Substitutions in a minibinder against a nematode protein tyrosine phosphatase

The target, a protein tyrosine phosphatase from Metastrongylidae: MIDRIIENVYISGAGDVLAGDGLLKYEITHVLTVSAIAVPINRRVPSIKYHFIFIMDLPNQDILGGGQLAESVVYISDVLNSGGSVLVHCEVGVSRSPTVVAAYIMQKFKFTAEKAIELIKKSRPIVCPNEGFAAQLQIYEQLNYKTDKASLSQSRLYKNWAISSGNLPTRG

The starting binder, a helical protein of 70 residues: MSELEELRERLLELIEKALERFQEDFGGDDEDVDRALREARDFLENQSPDQVEEFFREFMKEVRRYEARR

Co-folded model of the target and the binder:
Amino acid sequence: MIDRIIENVYISGAGDVLAGDGLLKYEITHVLTVSAIAVPINRRVPSIKYHFIFIMDLPNQDILGGGQLAESVVYISDVLNSGGSVLVHCEVGVSRSPTVVAAYIMQKFKFTAEKAIELIKKSRPIVCPNEGFAAQLQIYEQLNYKTDKASLSQSRLYKNWAISSGNLPTRG
Amino acid sequence: MSELEELRERLLELIEKALERFQEDFGGDDEDVDRALREARDFLENQSPDQVEEFFREFMKEVRRYEARR
Repeated sequence: MIDRIIENVYISGAGDVLAGDGLLKYEITHVLTVSAIAVPINRRVPSIKYHFIFIMDLPNQDILGGGQLAESVVYISDVLNSGGSVLVHCEVGVSRSPTVVAAYIMQKFKFTAEKAIELIKKSRPIVCPNEGFAAQLQIYEQLNYKTDKASLSQSRLYKNWAISSGNLPTRG
Repeated sequence: MSELEELRERLLELIEKALERFQEDFGGDDEDVDRALREARDFLENQSPDQVEEFFREFMKEVRRYEARR
């Protein structure tokens, strides 16, 4: 099922993207894949632009420090500013894609993580970011939506999370 | 080379072979495959052996889901 979250922003799982007919129905111009595997070339709709950002649905993947969250937000923003519409998807459309769409909504409308997720759930009730992504959205909120290295390095909340999740190296 | 580094490199090689087979079966962009491998390597850099094995298991689960949709 393809769900419209806000004007020109949609969420789905991989099955709807691979089927392809819903993309034309909703006049999707861009597909953002936030998953382990990109959409196969032989399953792409020729009129649609595809972008792939590698994200595993694992609580320990650091999408703040790894840059995936910021890249996703910039991509969504660029599509919308160009007059396009974007479908953001992962495998199931429950964790990864809602996380990056929530981040876009948060910085765009100055929402809390909770408010952004509740907005998405109104259209797609099954949304449930994994616990690591939920924590990272809280950190994103506390950072006032800033994810540059300087901002992250000065955040005790981010560093504590990154150490506990195995994303900052230990020093001997 | 440490045992953890050897495990990481071995699993990254298996991931690469899985992506190459996927690319052959379904068509894939070389740039997307290269990105997946680079990002997988970056993710695994500081992970414990158990986390590396969990990553591999979850990655292969996603590959198998696409193969089931063939």

Below, names such as F54 always mean target residues, and binder residues are given by position. The site ran from a loop bearing I37 and P40, across strand residues F52 and F54, to M56, L58 and N60. Charged R44, E71, E91 and R96 bordered this largely nonpolar surface.

All structures and binding outcomes here were computed, not measured. Each variant was built on and compared with the reference, the best design so far.

Variant 1 changed A to M at position 36, E to Q at 39, Q to E at 47 and E to V at 58. The alanine had touched F52 and F54, the glutamates F54 and L58 respectively, and the glutamine N60 and G166. Computed binding went down. Methionine traded F54 for I37, and hydrogen bonds from 39 to Q68 and from 47 to G166 disappeared, probably outweighing valine's added contact with M56.

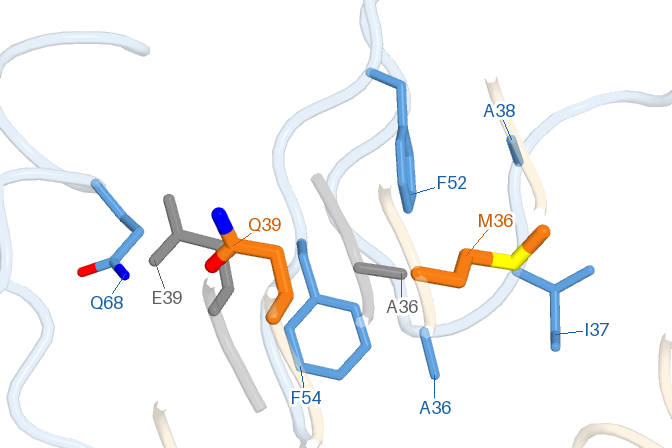
A to M at 36 and E to Q at 39 near target I37, F52, F54 and Q68, with old side chains gray, new ones orange and target residues blue. Each close-up shows one of several predicted models, with close polar atoms joined by dashes; the description keeps to bonds found in a majority of the models.

Variant 2 changed F to I at position 22, beside I37 and P40; D to E at 32, paired with R44; and R to M at 35, paired with E71. The combination was predicted to be about neutral. Isoleucine kept only I37, glutamate preserved the salt bridge, and methionine lay against F52. The E71 salt bridge thus seemed dispensable here.

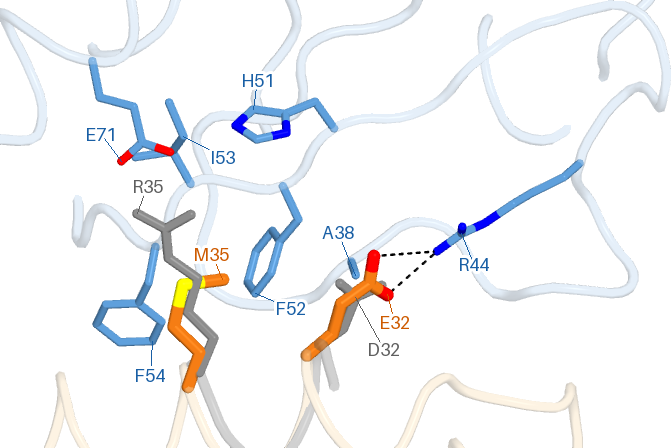
D to E at 32 and R to M at 35 near target R44, F52 and E71.

In variant 3, D to Q at position 32 and R to N at 69 replaced the partners of R44 and E91, while Q to S at 47 shortened the side chain reaching N60 and G166. It ranked far worse, with no reliable placement on the target. Removing two charge pairs together may have contributed.

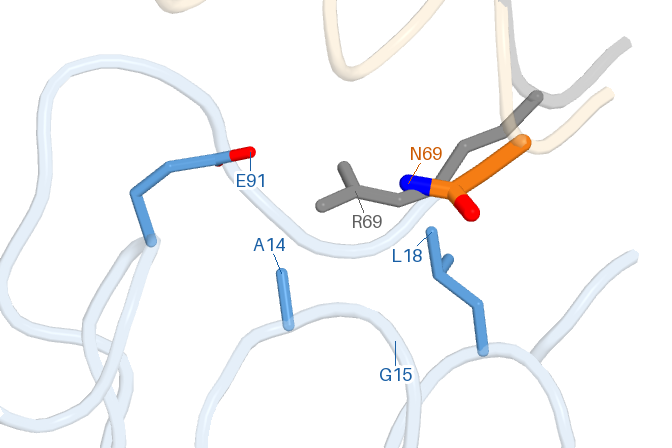
R to N at 69 near target L18 and E91.

Variant 4 changed F to V at position 43, Q to R at 47 and E to R at 62. The phenylalanine had covered M56, L58, N60 and Q61, the glutamine had bonded to N60, and the glutamate had paired with R96. Computed binding fell sharply and the binder sat differently, with 43 at I37, 47 at E91 and 62 at N60. Losing a broad ring and reversing a charge beside R96 plausibly disfavored the original arrangement.

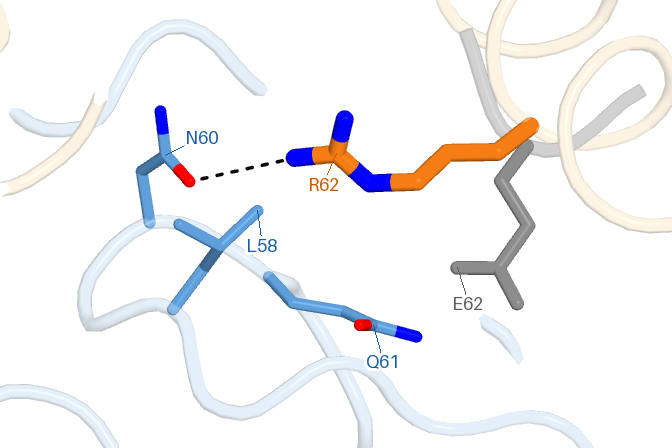
E to R at 62 near target L58, N60 and Q61, with the old binder laid onto the new pose.

Variant 5 made F to Y at position 43, on the M56 to Q61 stretch; E to S at 58, against L58; and E to D at 62, between R96 and E91. It underperformed in silico. Serine kept L58, but tyrosine lost M56. Aspartate held R96 yet gave up a hydrogen bond to S35 and touched the like-charged E91, possibly an unfavorable exchange.

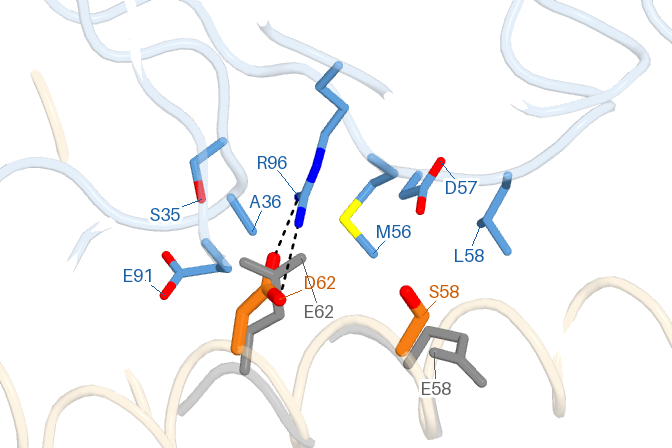
E to D at 62 and E to S at 58 near target S35, L58, E91 and R96.

Variant 6 changed R to Q at position 35, which had engaged F52, I53 and E71; A to S at 36, against F52 and F54; and F to Y at 59, against A36, F54 and M56. It was expected to be a much weaker binder. Glutamine made no lasting contact, and both serine and tyrosine lost F54. Hydroxyl groups may suit this nonpolar center poorly, since burying them costs their bonds to water.

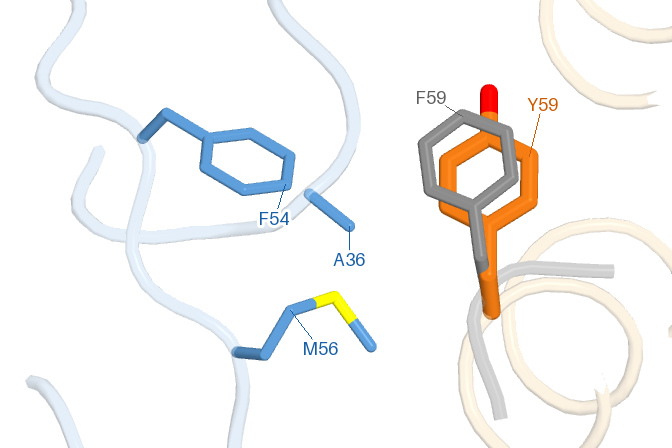
F to Y at 59 near target A36, F54 and M56.

Variant 7 combined F to Y at position 22, A to K at 40, F to Y at 59 and Y to H at 66. Positions 22 and 66 had lain against I37 and P40, 59 against F54 and M56, and 40 had grazed F54. The set was predicted to be strongly deleterious, and no dependable complex emerged. All four substitutions put more polar groups near nonpolar surfaces, a possible cause.

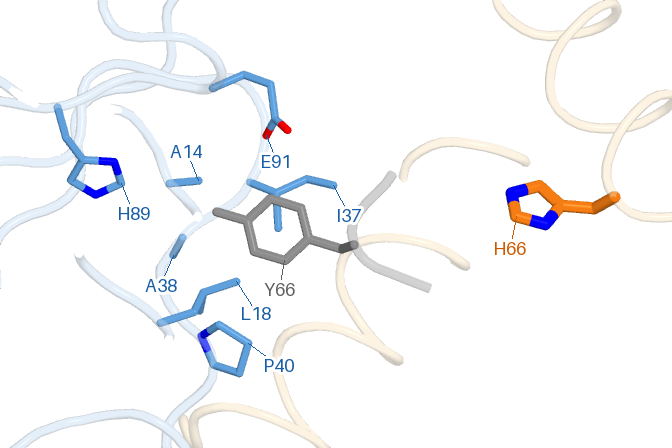
Y to H at 66 near target L18, I37 and P40, with the variant laid onto the reference pose.

Variant 8 changed D to E at position 29, just reaching I41; R to A at 35 and R to N at 69, the partners of E71 and E91; and F to M at 55, against F54, M56 and L58. It ranked far worse. Glutamate settled against I41, but both salt bridges vanished, and positions 55 and 59 lost F54. Thinner coverage of the strand probably mattered.

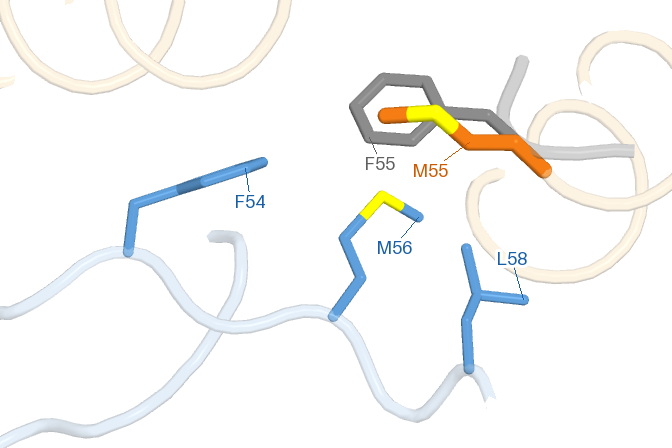
F to M at 55 near target F54, M56 and L58.

Variant 9 brought F to L at position 26 and Y to L at 66, both rings beside P40, with E to D at 39, bonded to Q68, and A to P at 40, near F54. It underperformed badly in silico, leaving its placement uncertain. Proline cannot donate a backbone hydrogen bond and may have distorted the second helix.

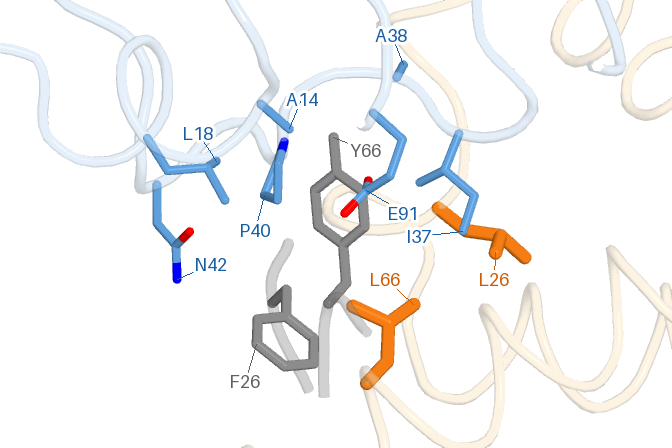
Y to L at 66 and F to L at 26 near target L18, I37, P40 and N42, with the variant laid onto the reference pose.

Variant 10 changed D to Y at position 32, N to S at 46, F to V at 55 and F to R at 59. The aspartate had paired with R44, the asparagine had skimmed G166, N167 and P169, and both rings had covered F54 and M56. Computed binding dropped steeply, without a trustworthy pose. Replacing central rings with a small residue and a charge was one likely cost.

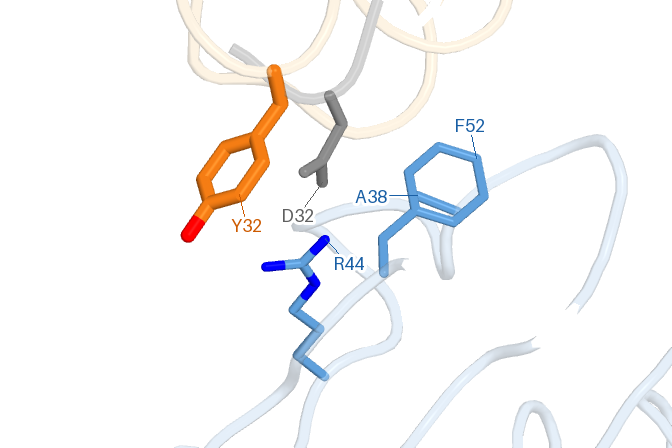
D to Y at 32 near target A38, R44 and F52, with the variant laid onto the reference pose.

Variant 11 changed A to S at position 40, grazing F54; Q to R at 47, bonded to N60 and G166; and R to S at 69, paired with E91. It outperformed the reference in silico and replaced it, carrying all three substitutions forward. Serine at 40 remained marginal, while serine at 69 hydrogen-bonded to R43. Arginine bonded to N167 and the backbones of N60, S165 and G166. Its length and multiple donors probably suited these loops, although it was not tested alone and had accompanied a much poorer prediction in variant 4.

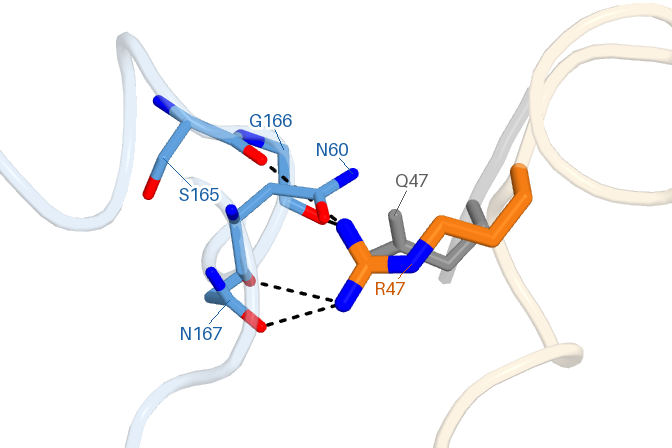
Q to R at 47 near target N60, S165, G166 and N167.

Variant 12 made E to Q at position 39, S to E at 40, N to D at 46 and F to M at 59. Position 39 had bonded to Q68, 40 and 46 had brushed F54 and G166, and 59 had covered F54 and M56. It ranked far worse and could not be placed reliably. Losing the ring while adding a charge near F54 may explain this.

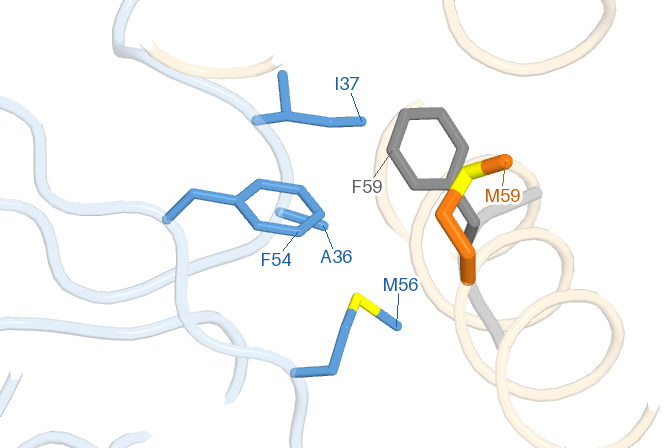
F to M at 59 near target A36, I37, F54 and M56.

Variant 13 changed F to I at position 22, against I37 and P40; G to L at 28 and D to E at 29, both just reaching I41; and N to R at 46, near G166. The set was predicted to be beneficial, and all four substitutions entered the new reference. Isoleucine only brushed I37, but leucine covered I37, A38 and P40, apparently taking over from the lost ring. Glutamate added a salt bridge to R44, and arginine lay against P169. The gain could not be assigned to any one of them.

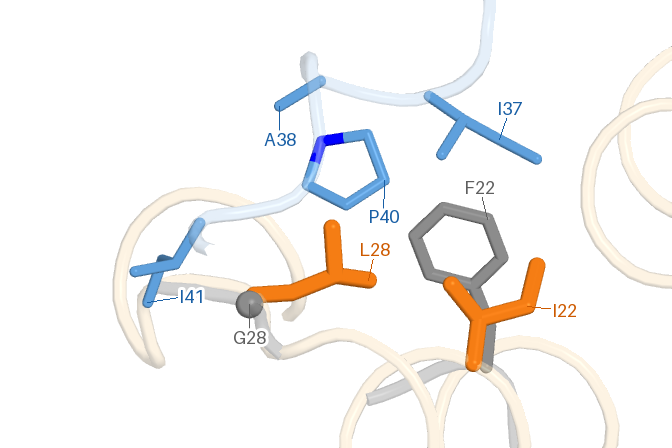
G to L at 28 and F to I at 22 near target I37, A38 and P40.

Variant 14 changed E to S at position 39, bonded to Q68; F to L at 59, spanning A36, I37, F54 and M56; and Y to M at 66, against L18, I37 and P40. It was expected to be a weaker binder. Methionine kept those three partners, but serine lost Q68 and leucine retained only M56, suggesting that position 59 needed breadth as well as hydrophobicity.

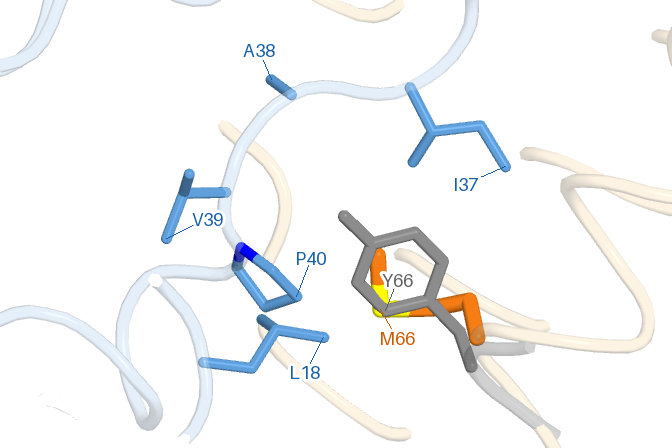
Y to M at 66 near target L18, I37 and P40.

Variant 15 combined G to M at position 27, F to H at 43, V to Q at 63 and Y to L at 66. The glycine's backbone had bonded to I41, the phenylalanine had touched L58, N60 and Q61, and the other two had met I37. Computed binding went down. The backbone bond survived, but histidine lost L58, leucine lost I37 and glutamine hardly reached it, so reduced nonpolar contact was a likely cause.

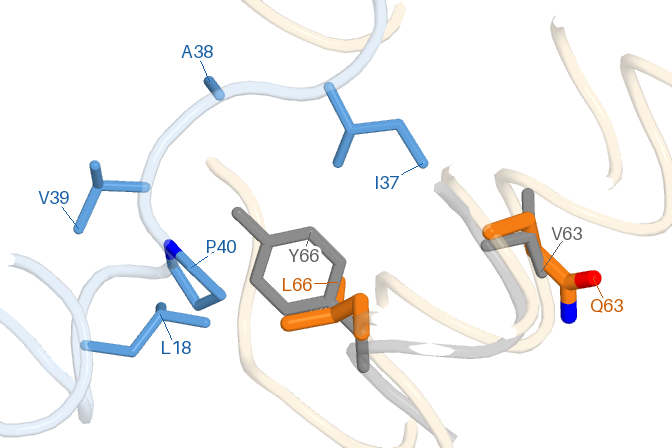
Y to L at 66 and V to Q at 63 near target L18, I37 and P40.

Variant 16 changed R to M at position 46, against P169; R to N at 47, bonded to N60, S165 and N167; F to Y at 55, against F54, M56 and L58; and R to E at 65, paired with E91. It ranked worse. Positions 46 and 47 kept only faint contacts, and tyrosine lost F54. Glutamate made no stable contact, perhaps repelled by E91.

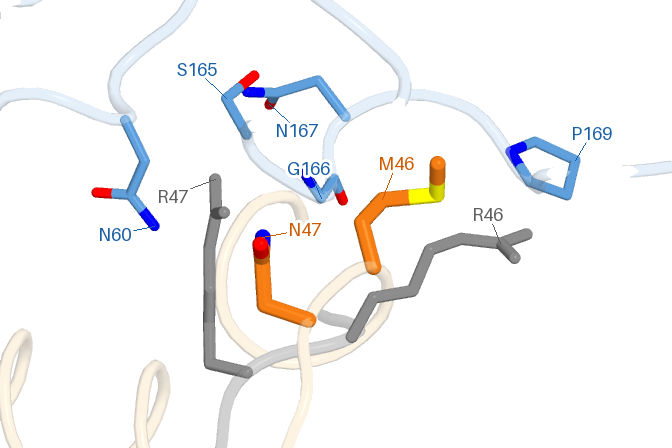
R to N at 47 and R to M at 46 near target N60, S165, N167 and P169.

Variant 17 made D to H at position 32, the partner of R44; F to L at 55 and F to Y at 59, both over F54 and M56; and Y to I at 66, beside I37 and P40. It was predicted to be strongly deleterious, with no credible pose. Disturbing a salt bridge and three rings together may have left too little to anchor it.

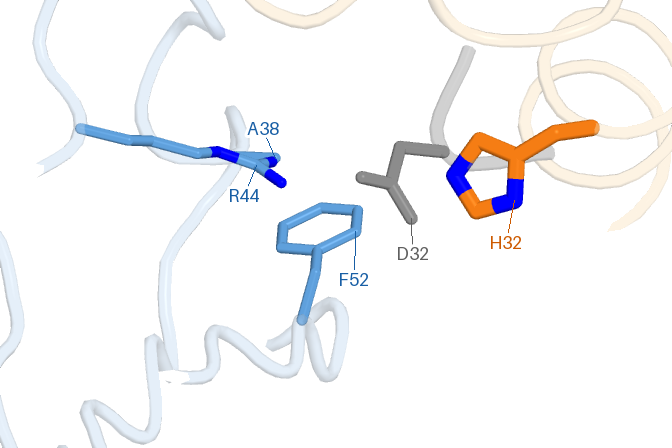
D to H at 32 near target A38, R44 and F52, with the variant laid onto the reference pose.

Variant 18 changed E to Y at position 39, bonded to Q68; S to A at 40, grazing F54; and R to A at 65, which had touched A14 and L18 and paired with E91. Computed binding fell markedly. Tyrosine touched F54 and Q68 without the hydrogen bond, and both alanines made little or no contact. The lost polar bonds probably contributed, though the contacts did not fully explain so large a drop.

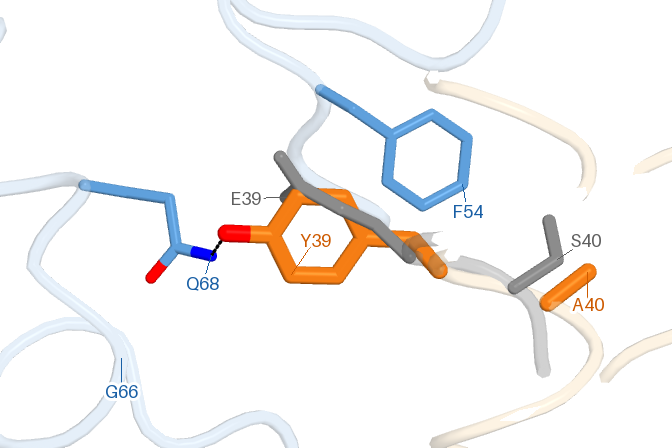
E to Y at 39 and S to A at 40 near target F54 and Q68.

The best design overall was variant 13, which included the substitutions of variant 11. It outperformed the start in silico and had a confidently predicted interface.

Its sequence: MSELEELRERLLELIEKALERIQEDFGLEDEDVDRALRESRDFLERRSPDQVEEFFREFMKEVRRYEASR

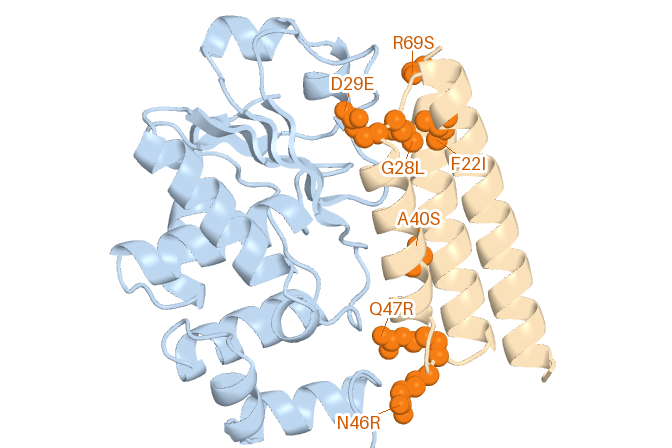
The final complex, with the target pale blue, the binder pale orange and side chains that differ from the start as orange spheres.

Because substitutions came in groups, preferences at single positions remain inferences. The predictions favored a nonpolar center, with phenylalanines at 43, 55 and 59 over the F54 to Q61 stretch and a small alanine at 36. Around I37 and P40 they favored leucine at 28, valine at 63 and rings at 26 and 66, while 22 tolerated isoleucine.

At the rim, they favored acids at 29 and 32 for R44, glutamate at 39 for Q68 and at 62 for R96, and arginine at 65 for E91. Long side chains fitted elsewhere: arginine or methionine at 35 along F52, and arginines at 46 and 47 toward the S165 to P169 region. They argued against shrinking or hydroxylating the central rings, placing charge or proline at 40, removing the acid at 32, and reversing the charges at 62 or 65.